# Fitting a nanobody around a proline on an AAA family ATPase

A proline sits in one of the target's helices, its ring offering a small nonpolar surface among leucines and glutamates. The target is an AAA family ATPase from Mailhella massiliensis, possibly just one domain of it, and the binder is a nanobody. Every structure and binding change here is computed by a model, and none is measured.

Target sequence: MKNLIFINGPMGVGKTSVCTELLPLISPAAFLDGDWCWTMSPFVVNAETRAMVLDNIAHVLNGFLRCSAYRSVLFCWVMQYRSIVDDVLARLAMDGVNFTLITLTASPEVLETRIMADVARRVRSPGVLTRSLERLPLYAGMESVKIDTGALTAGEVARSIAAMIKK

Starting nanobody: EVQLVESGGGVVQPGGSLRLSCAASGSISSVLAMAWYRQAPGKQRELVALILRGGSANSADSVKGRFTISRVNAKDTVYLQMNSLRPEDTALYYCYMVARRRGKGLEYWGQGTLVTVSS

The two are predicted to dock like this:
């Protein structure tokens, strides 16, 4: 039985940091960040590129799921709608796979602090803050395991997830 | 501190309609999004509908076509029109708003209004 873990949450919540800390704790495991599948120049978003990216994500995740070297497959992406989660899952070979969706949450104040630090370091545009904040309601109501990151380090969040998976 | 106050809940028969409203106890500037959630006994809280500052609105698939979120542009007031109600819509309904004020992200939750759909 393999474990497939999706980590979603608003931009700036720390999904990639948590996954980086989690990966060695659930070894042997493979990890994909969905944003890695959007590394292009120029950056073009339309129906064709969205379909391509979903296909590429599914291809990579299926490679990890079929490979006998890994017991756990970790995927993080914004996934603000359950339909996005379902679209990815519908493309995966799920026979013998235990699936868990974990939503990382933070208060608007914590998110603003994190995003504005990134903006000050020029790794995010200022417009990301408004988009992240206005999408917060989408995560709070999602049927998932919620983990509030406001009072926890990435390592603490990762250890909590690892303990949950070992059950 | 500003609080959200819901009203319009009650008992209704299947197929009936209710209109929930939510108002702030004071002024909330720069509201980015307004939402309705519901929580049935023993279940996780779920998003019912969301409306953005620009007017873009969506309802959850479970209520799509039956529930409509709307807002009054001149007020920090949000409504949920609930039509064709079913027993499975029975829940405590919560109002939520997220805003940004003076460089600080803020969220507001209501205490909830009960909707019971039964014969």
């Amino acid at each position: 039985m393999k474990n497939l873990i999706f980590i979603n949450g608003p931009m700036g919540v720390g999904k990639t940091s948590v996954c980086t800390e989690l990966l060695p704790l659930i070894s042997p495991a493979a990890f994909l960040d969905g944003d890695w599948c959007w590394t292009m120049s120029p950056f073009v978003v339309n129906a064709e590129t969205r379909a391509m990216v979903l296909d590429n994500i599914a291809h990579v995740l299926n490679g990890f799921l079929r490979c006998s070297a890994y017991r756990s497959v970790l995927f993080c992406w914004v996934m603000q709608y359950r339909s996005i989660v379902d679209d990815v899952l519908a493309r995966l070979a799920m026979d013998g796979v235990n699936f868990t969706l974990i939503t990382l949450t933070a208060s608007p104040e914590v998110l603003e602090t994190r995003i504005m630090a990134d903006v000050a370091r020029r790794v995010r545009s200022p417009g990301v803050l408004t988009r992240s904040l206005e999408r917060l309601p989408l995560y709070a109501g999602m049927e998932s395991v919620k983990i509030d990151t406001g009072a926890l380090t990435a390592g603490e969040v990762a250890r909590s997830i690892a303990a949950m998976i070992k059950k | 501190e500003v609080q959200l106050v819901e009203s319009g809940g009650g008992v209704v028969q299947p197929g009936g309609s209710l209109r929930l409203s939510c108002a702030a106890s004071g002024s909330i500037s720069s509201v980015l999004a307004m939402a309705w959630y519901r929580q049935a006994p023993g279940k996780q809280r779920e998003l019912v509908a969301l409306i953005l500052r620009g007017g873009s609105a969506n309802s959850a698939d479970s209520v799509k076509g039956r529930f409509t979120i709307s807002r009054v542009n001149a007020k920090d007031t949000v409504y949920l029109q609930m039509n064709s109600l079913r027993p499975e819509d029975t829940a405590l309904y919560y109002c939520y708003m997220v805003a940004r004020r003076r460089g600080k992200g803020l969220e507001y939750w209501g205490q909830g209004t009960l909707v019971t759909v039964s014969s």

Numbering runs sequentially along each chain, with no antibody scheme. Each variant is built on and compared with the reference, the best design so far. Mutated residues are always the binder's, and their contact partners the target's.

## L106F and E107L

In the binder's CDR3 loop, L106 grazes target P108 and E107 packs against it. What do L106F and E107L do to binding strength?

Result: Predicted binding strength falls sharply.

The model cannot place this variant confidently. Extra hydrophobic bulk may suit this spot poorly, though either mutation could be responsible.

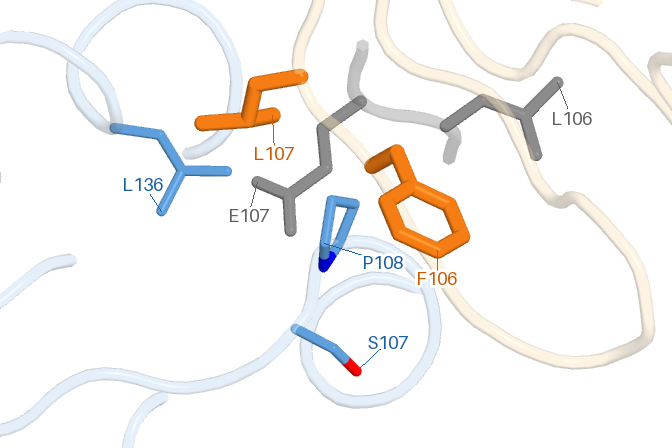
L106F and E107L near target S107, P108 and L136, with old side chains gray, new ones orange and target residues blue. Only one of the repeated predictions is pictured each time, with dashes for its possible hydrogen bonds; a bond that most other predictions lack is treated as absent in the text.

## R100L and L106I

R100 in CDR3 lies against target E112 and L129, forming a salt bridge with E112, while L106 brushes P108. Is the claim that R100L with L106I binds better a fair one?

Result: No, it is predicted to bind far worse.

No reliable pose emerges. Leucine cannot pair with a glutamate's charge, a plausible cost, although L106I may contribute.

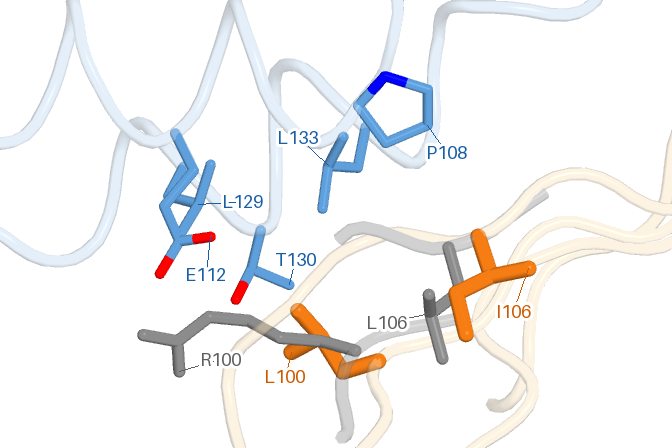
R100L and L106I with target P108, E112 and L129.

## K104R

K104 in CDR3 packs and forms a salt bridge with target E109, and also has a backbone hydrogen bond to E112. How does K104R affect affinity?

Result: There is no discernible effect on predicted affinity.

Arginine retains the salt bridge without the other contacts, so the two positive side chains seem roughly interchangeable. The reference keeps lysine.

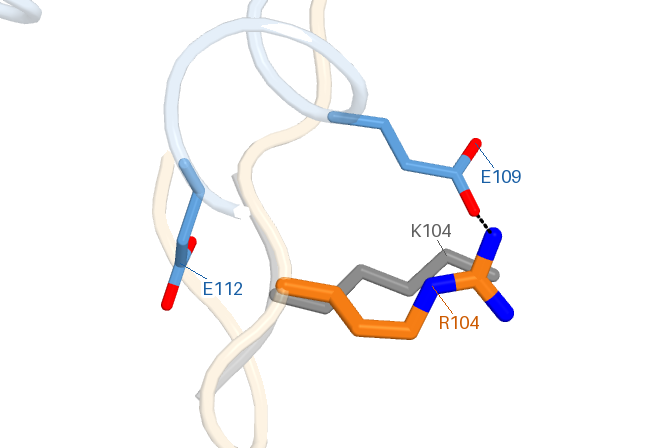
K104R beside target E109 and E112.

## Y96W

Y96, at the base of CDR3, rests on the target's helical proline, P137. Would you call Y96W a gain or a loss?

Result: Seemingly a large loss, by the prediction.

The binding pose becomes uncertain. Tryptophan's larger ring system may disturb the close fit around P137.

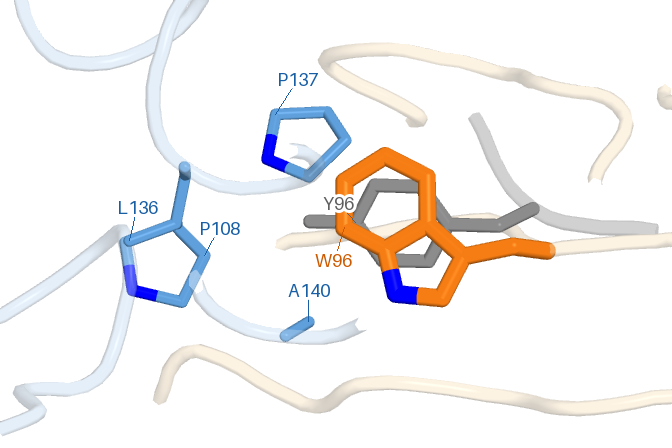
Y96W with target L136, P137 and A140.

## G105P and L106H

G105 in CDR3 makes a backbone hydrogen bond to target E112, and L106 only skims P108. Is G105P with L106H an upgrade?

Result: Yes, a large predicted upgrade, and both mutations enter the reference.

P105 packs against target P108, E112 and L133, while H106 still only skims P108. Binder V98 loses its packing on P108, and R100 its packing on L129. Proline probably adds contact surface and stiffens the loop, but histidine's share cannot be separated out.

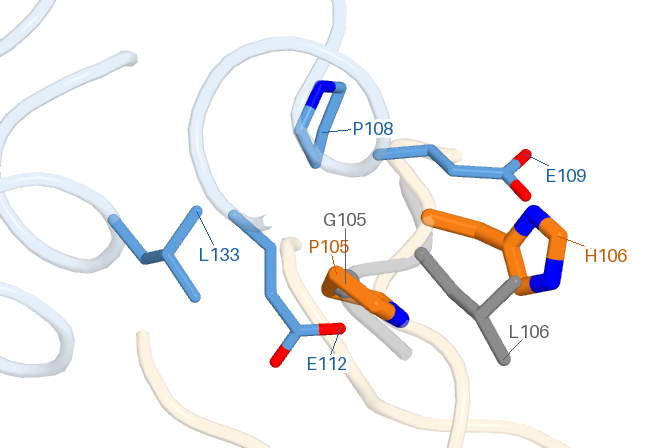
G105P and L106H among target P108, E109, E112 and L133.

## L50V and P105F

L50 in CDR2 covers target P137 and L138, and P105 meets P108, E112 and L133. What happens to binding strength with L50V and P105F?

Result: Computed binding strength is about the same, and the reference stands.

V50 reaches only P137. F105 packs on L133 and makes a backbone hydrogen bond to E112. Binder Y37, L52 and V98 lose packing on target G141, E134 and P137 respectively. The contacts do not explain why these losses cost so little.

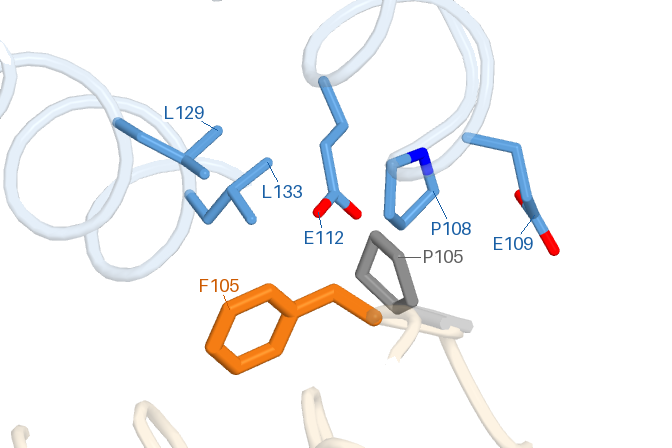
P105F with target P108, E112, L129 and L133.

## Y96N and P105A

Y96 leans on target P137, and P105 on P108, E112 and L133. Would you agree that Y96N with P105A makes a better binder?

Result: Disagree; it is expected to bind worse.

The nanobody takes a different pose. N96 has no lasting contact, and A105 just brushes target L129, T130 and L133. Removing both rings probably leaves too little surface to hold the earlier arrangement.

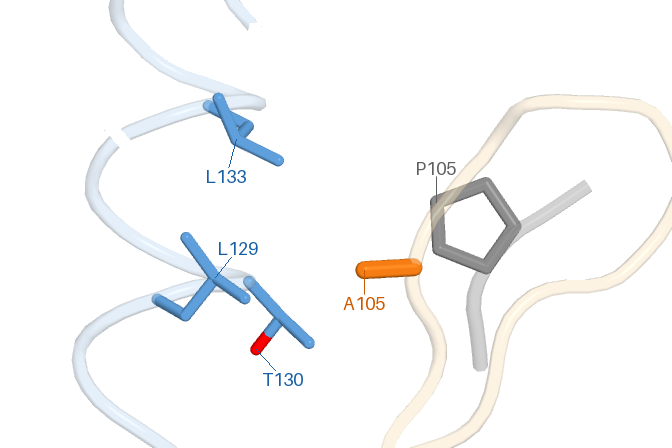
P105A near target L129, T130 and L133, with the two binders overlaid.

## G103D and K104S

In CDR3, G103 lightly touches target E112, and K104 forms a salt bridge with E109. What is the effect of G103D and K104S on affinity?

Result: Modelled affinity is essentially unchanged, so neither mutation is kept.

D103 remains at the margin of E112, and S104 has no stable partner. The E109 salt bridge appears dispensable, perhaps because water competes for such charges.

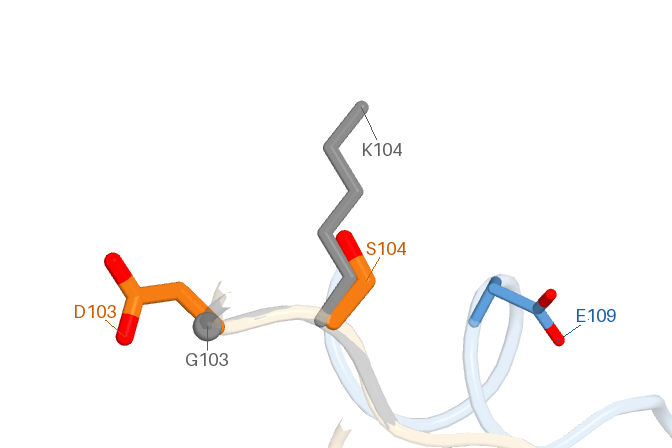
G103D and K104S near target E109.

## Y96W and V98I

In the reference, CDR3 residues Y96 and V98 both press on target P137. Is Y96W with V98I a gain or a loss, in your view?

Result: It looks like a heavy loss in the model.

No dependable pose is found. Both side chains grow beside the same proline, which may crowd it. Y96W already fares badly alone, so this says little about isoleucine.

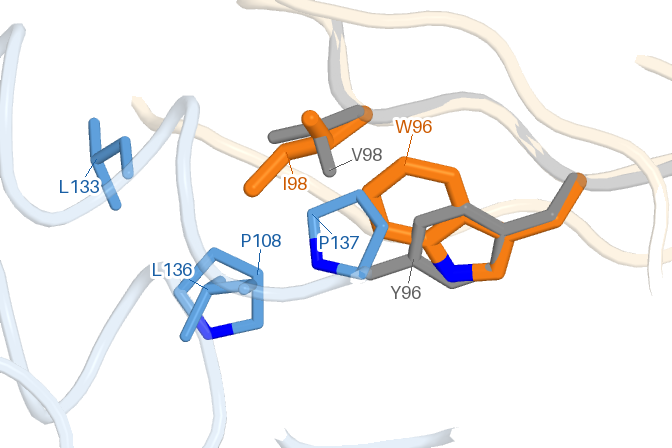
Y96W and V98I overlaid on the reference pose, with target L133, L136 and P137.

## A33Y and L52F

A33 in CDR1 grazes target E134 and P137, and L52 in CDR2 packs against E134. Do A33Y and L52F amount to an upgrade?

Result: No, a steep predicted downgrade.

The model settles on no convincing pose. Two new aromatic rings may be more than the space beside this helix can take.

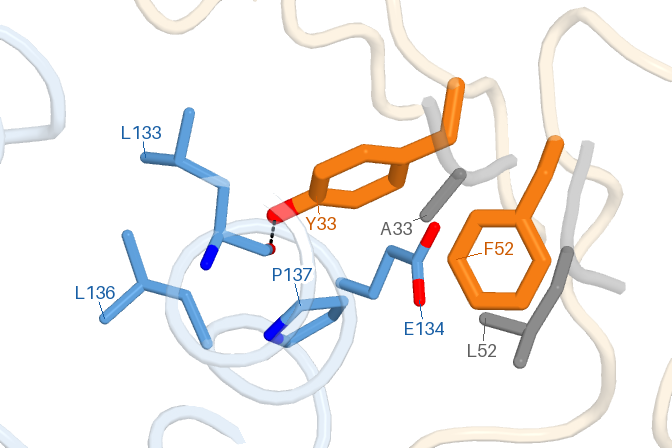
A33Y and L52F with target L133, E134 and P137.

## A33D and P105L

A33 makes slight contact with target E134 and P137, while P105 sits against P108, E112 and L133. How does binding strength respond to A33D and P105L?

Result: Expected binding strength drops greatly.

The pose is unresolved. Aspartate would put a negative charge near E134, a likely penalty. Leucine may also matter, but size alone is a poor explanation, since a variant carrying F105 holds level.

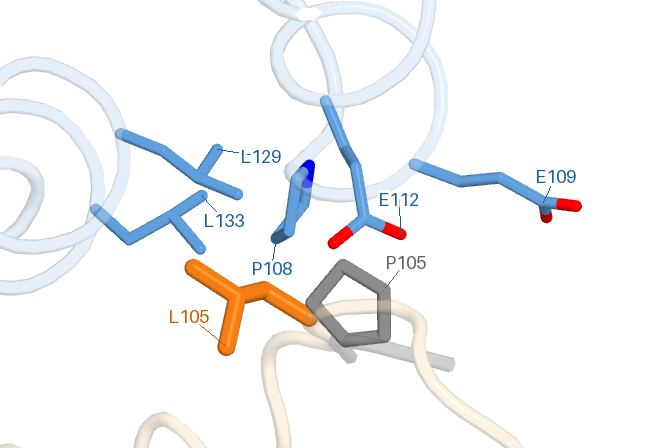
P105L overlaid on the reference pose, with target P108, E112 and L133.

## L32Y

L32 in CDR1 lies against target L133 and E134. Does the claim that L32Y binds better hold up?

Result: Yes, it is predicted to bind better, and it becomes the reference.

Y32 keeps both contacts and extends to target T130, although binder P105 no longer packs on L133. The broad ring probably helps by covering more of the helix.

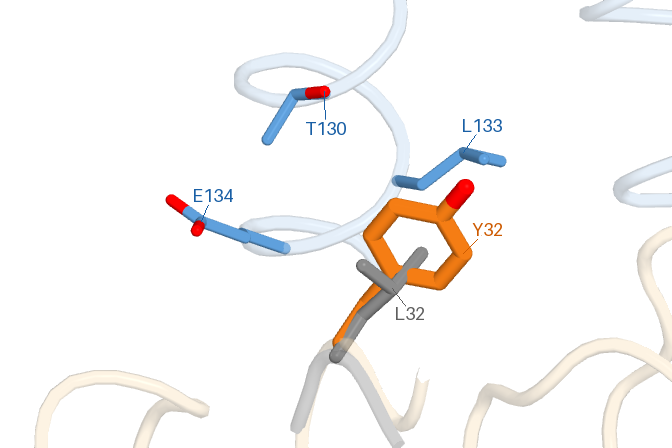
L32Y against target T130, L133 and E134.

## A33V and L52T

A33 now packs on target E134 and P137, and L52 on E134. How would you rate the effect of A33V and L52T on affinity?

Result: Predicted affinity increases, and both mutations carry forward.

V33 and T52 keep those partners. Binder A35 gains packing on target P137 and V98 on P108, while Y32 loses E134. Slight growth at one position and shrinkage at the other may let the helix seat better, though neither mutation is tested alone.

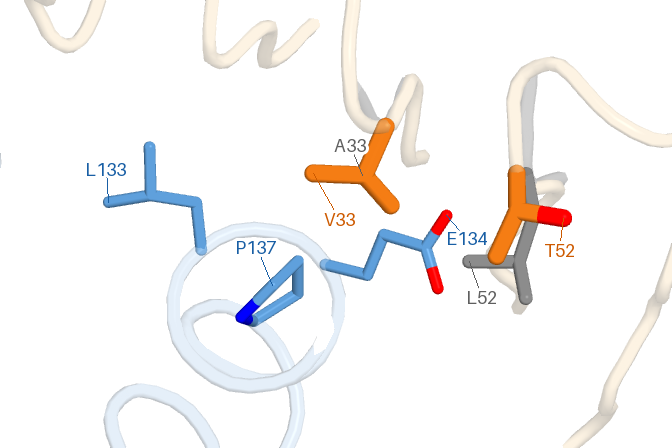
A33V and L52T beside target L133, E134 and P137.

## Y32R and Y96W

Y32 covers target T130 and L133, and Y96 meets P137. Is Y32R with Y96W a gain or a loss for binding?

Result: Apparently a large loss, as computed.

R32 packs on target T130, L133 and E134, and W96 on L136 and P137. Binder P105 gains a backbone hydrogen bond with E109, while V98 loses L136. These contacts do not explain the drop. Tryptophan is the likelier suspect given its earlier results, but arginine is not cleared.

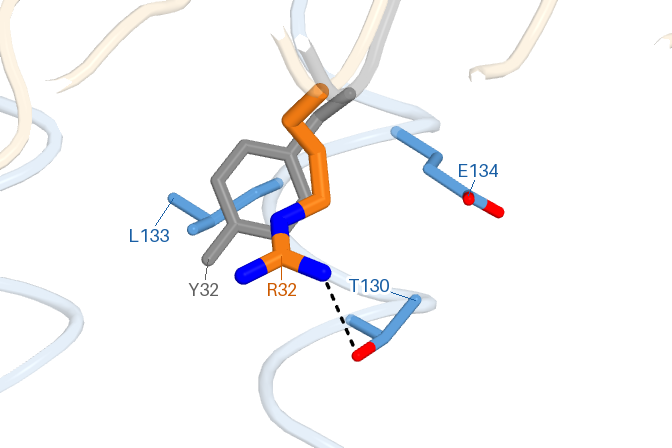
Y32R with target T130, L133 and E134.

## A57I and N58E

In CDR2, A57 has no consistent target contact, and N58 brushes Y81 and L138. Is A57I with N58E an upgrade?

Result: No, the model predicts a downgrade.

The binder shifts to another pose, where E58 forms a salt bridge with target R121 and I57 still lacks a partner. The new charge pair presumably does not repay the change in fit.

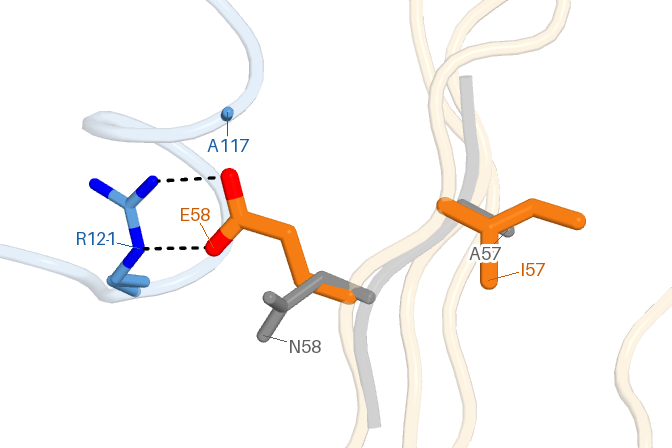
A57I and N58E with target A117 and R121, with the two binders overlaid.

## A35V

A35, at the end of CDR1, packs against target P137. What impact does A35V have on binding strength?

Result: Modelled binding strength decreases.

V35 still touches P137, but binder Y37 loses target A140, and V98 loses L136. The extra methyl groups probably nudge the helix away from these neighbors.

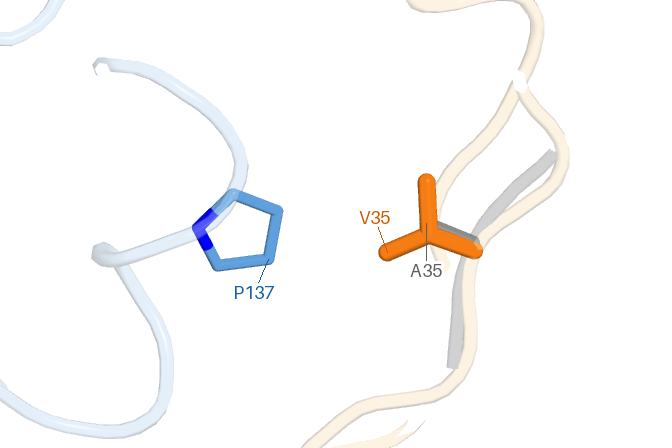
A35V against target P137.

## N58E and H106G

N58 lightly touches target Y81 and L138, and H106 grazes P108. Agree or disagree: N58E with H106G makes a better binder?

Result: Disagree; predicted binding is far worse.

E58 packs and hydrogen bonds with target Y81, and G106 still grazes P108, so the contacts offer no explanation. Glycine may loosen CDR3, or glutamate may be costly to pull out of water.

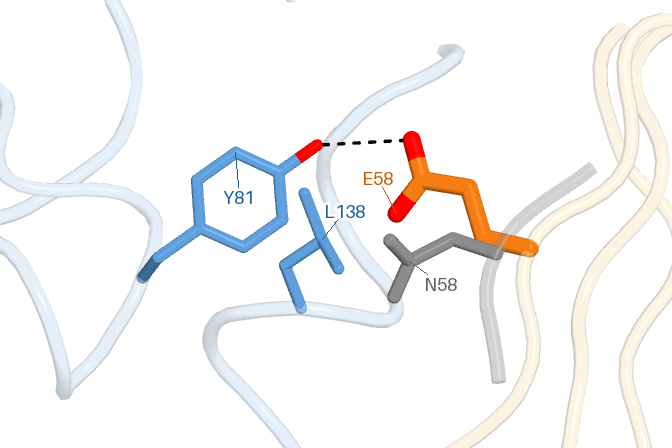
N58E beside target Y81 and L138.

## The final design

The best design overall carries L32Y, A33V, L52T, G105P and L106H. Its modelled interface is confident, and it is predicted to bind far better than the start.

Final nanobody: EVQLVESGGGVVQPGGSLRLSCAASGSISSVYVMAWYRQAPGKQRELVALITRGGSANSADSVKGRFTISRVNAKDTVYLQMNSLRPEDTALYYCYMVARRRGKPHEYWGQGTLVTVSS

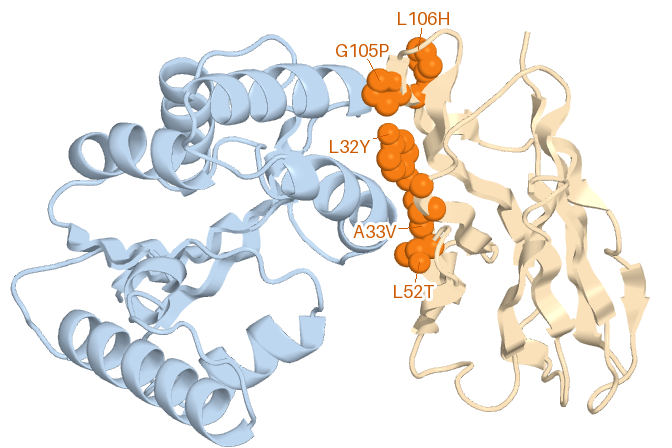
The whole final complex, with the target pale blue, the binder pale orange and side chains that differ from the start as orange spheres.

## What this target wants

The predictions favor a snug, mostly nonpolar cradle for target P137, made from binder V33, A35, Y37, L47, L50 and Y96. Framework Y37 also hydrogen bonds to the proline's backbone, and L47 and L50 cover target L138. Alanine is preferred to valine at 35, and tyrosine to tryptophan at 96.

Along the helix, they favor an aromatic Y32 over target T130 and L133, and the compact pair V33 and T52 beside E134. In CDR3, they favor P105 together with H106, with binder V98, P105 and E107 packing on target P108. Binder R100's salt bridge to E112 looks worth keeping, whereas position 104 appears forgiving.

The predictions discourage paired aromatics at 33 and 52, and every variant with D33, E58, or F, I or G at 106 fares worse, though always alongside a second mutation. Fit around the target's prolines seems to count for more than added polar contacts at the rim.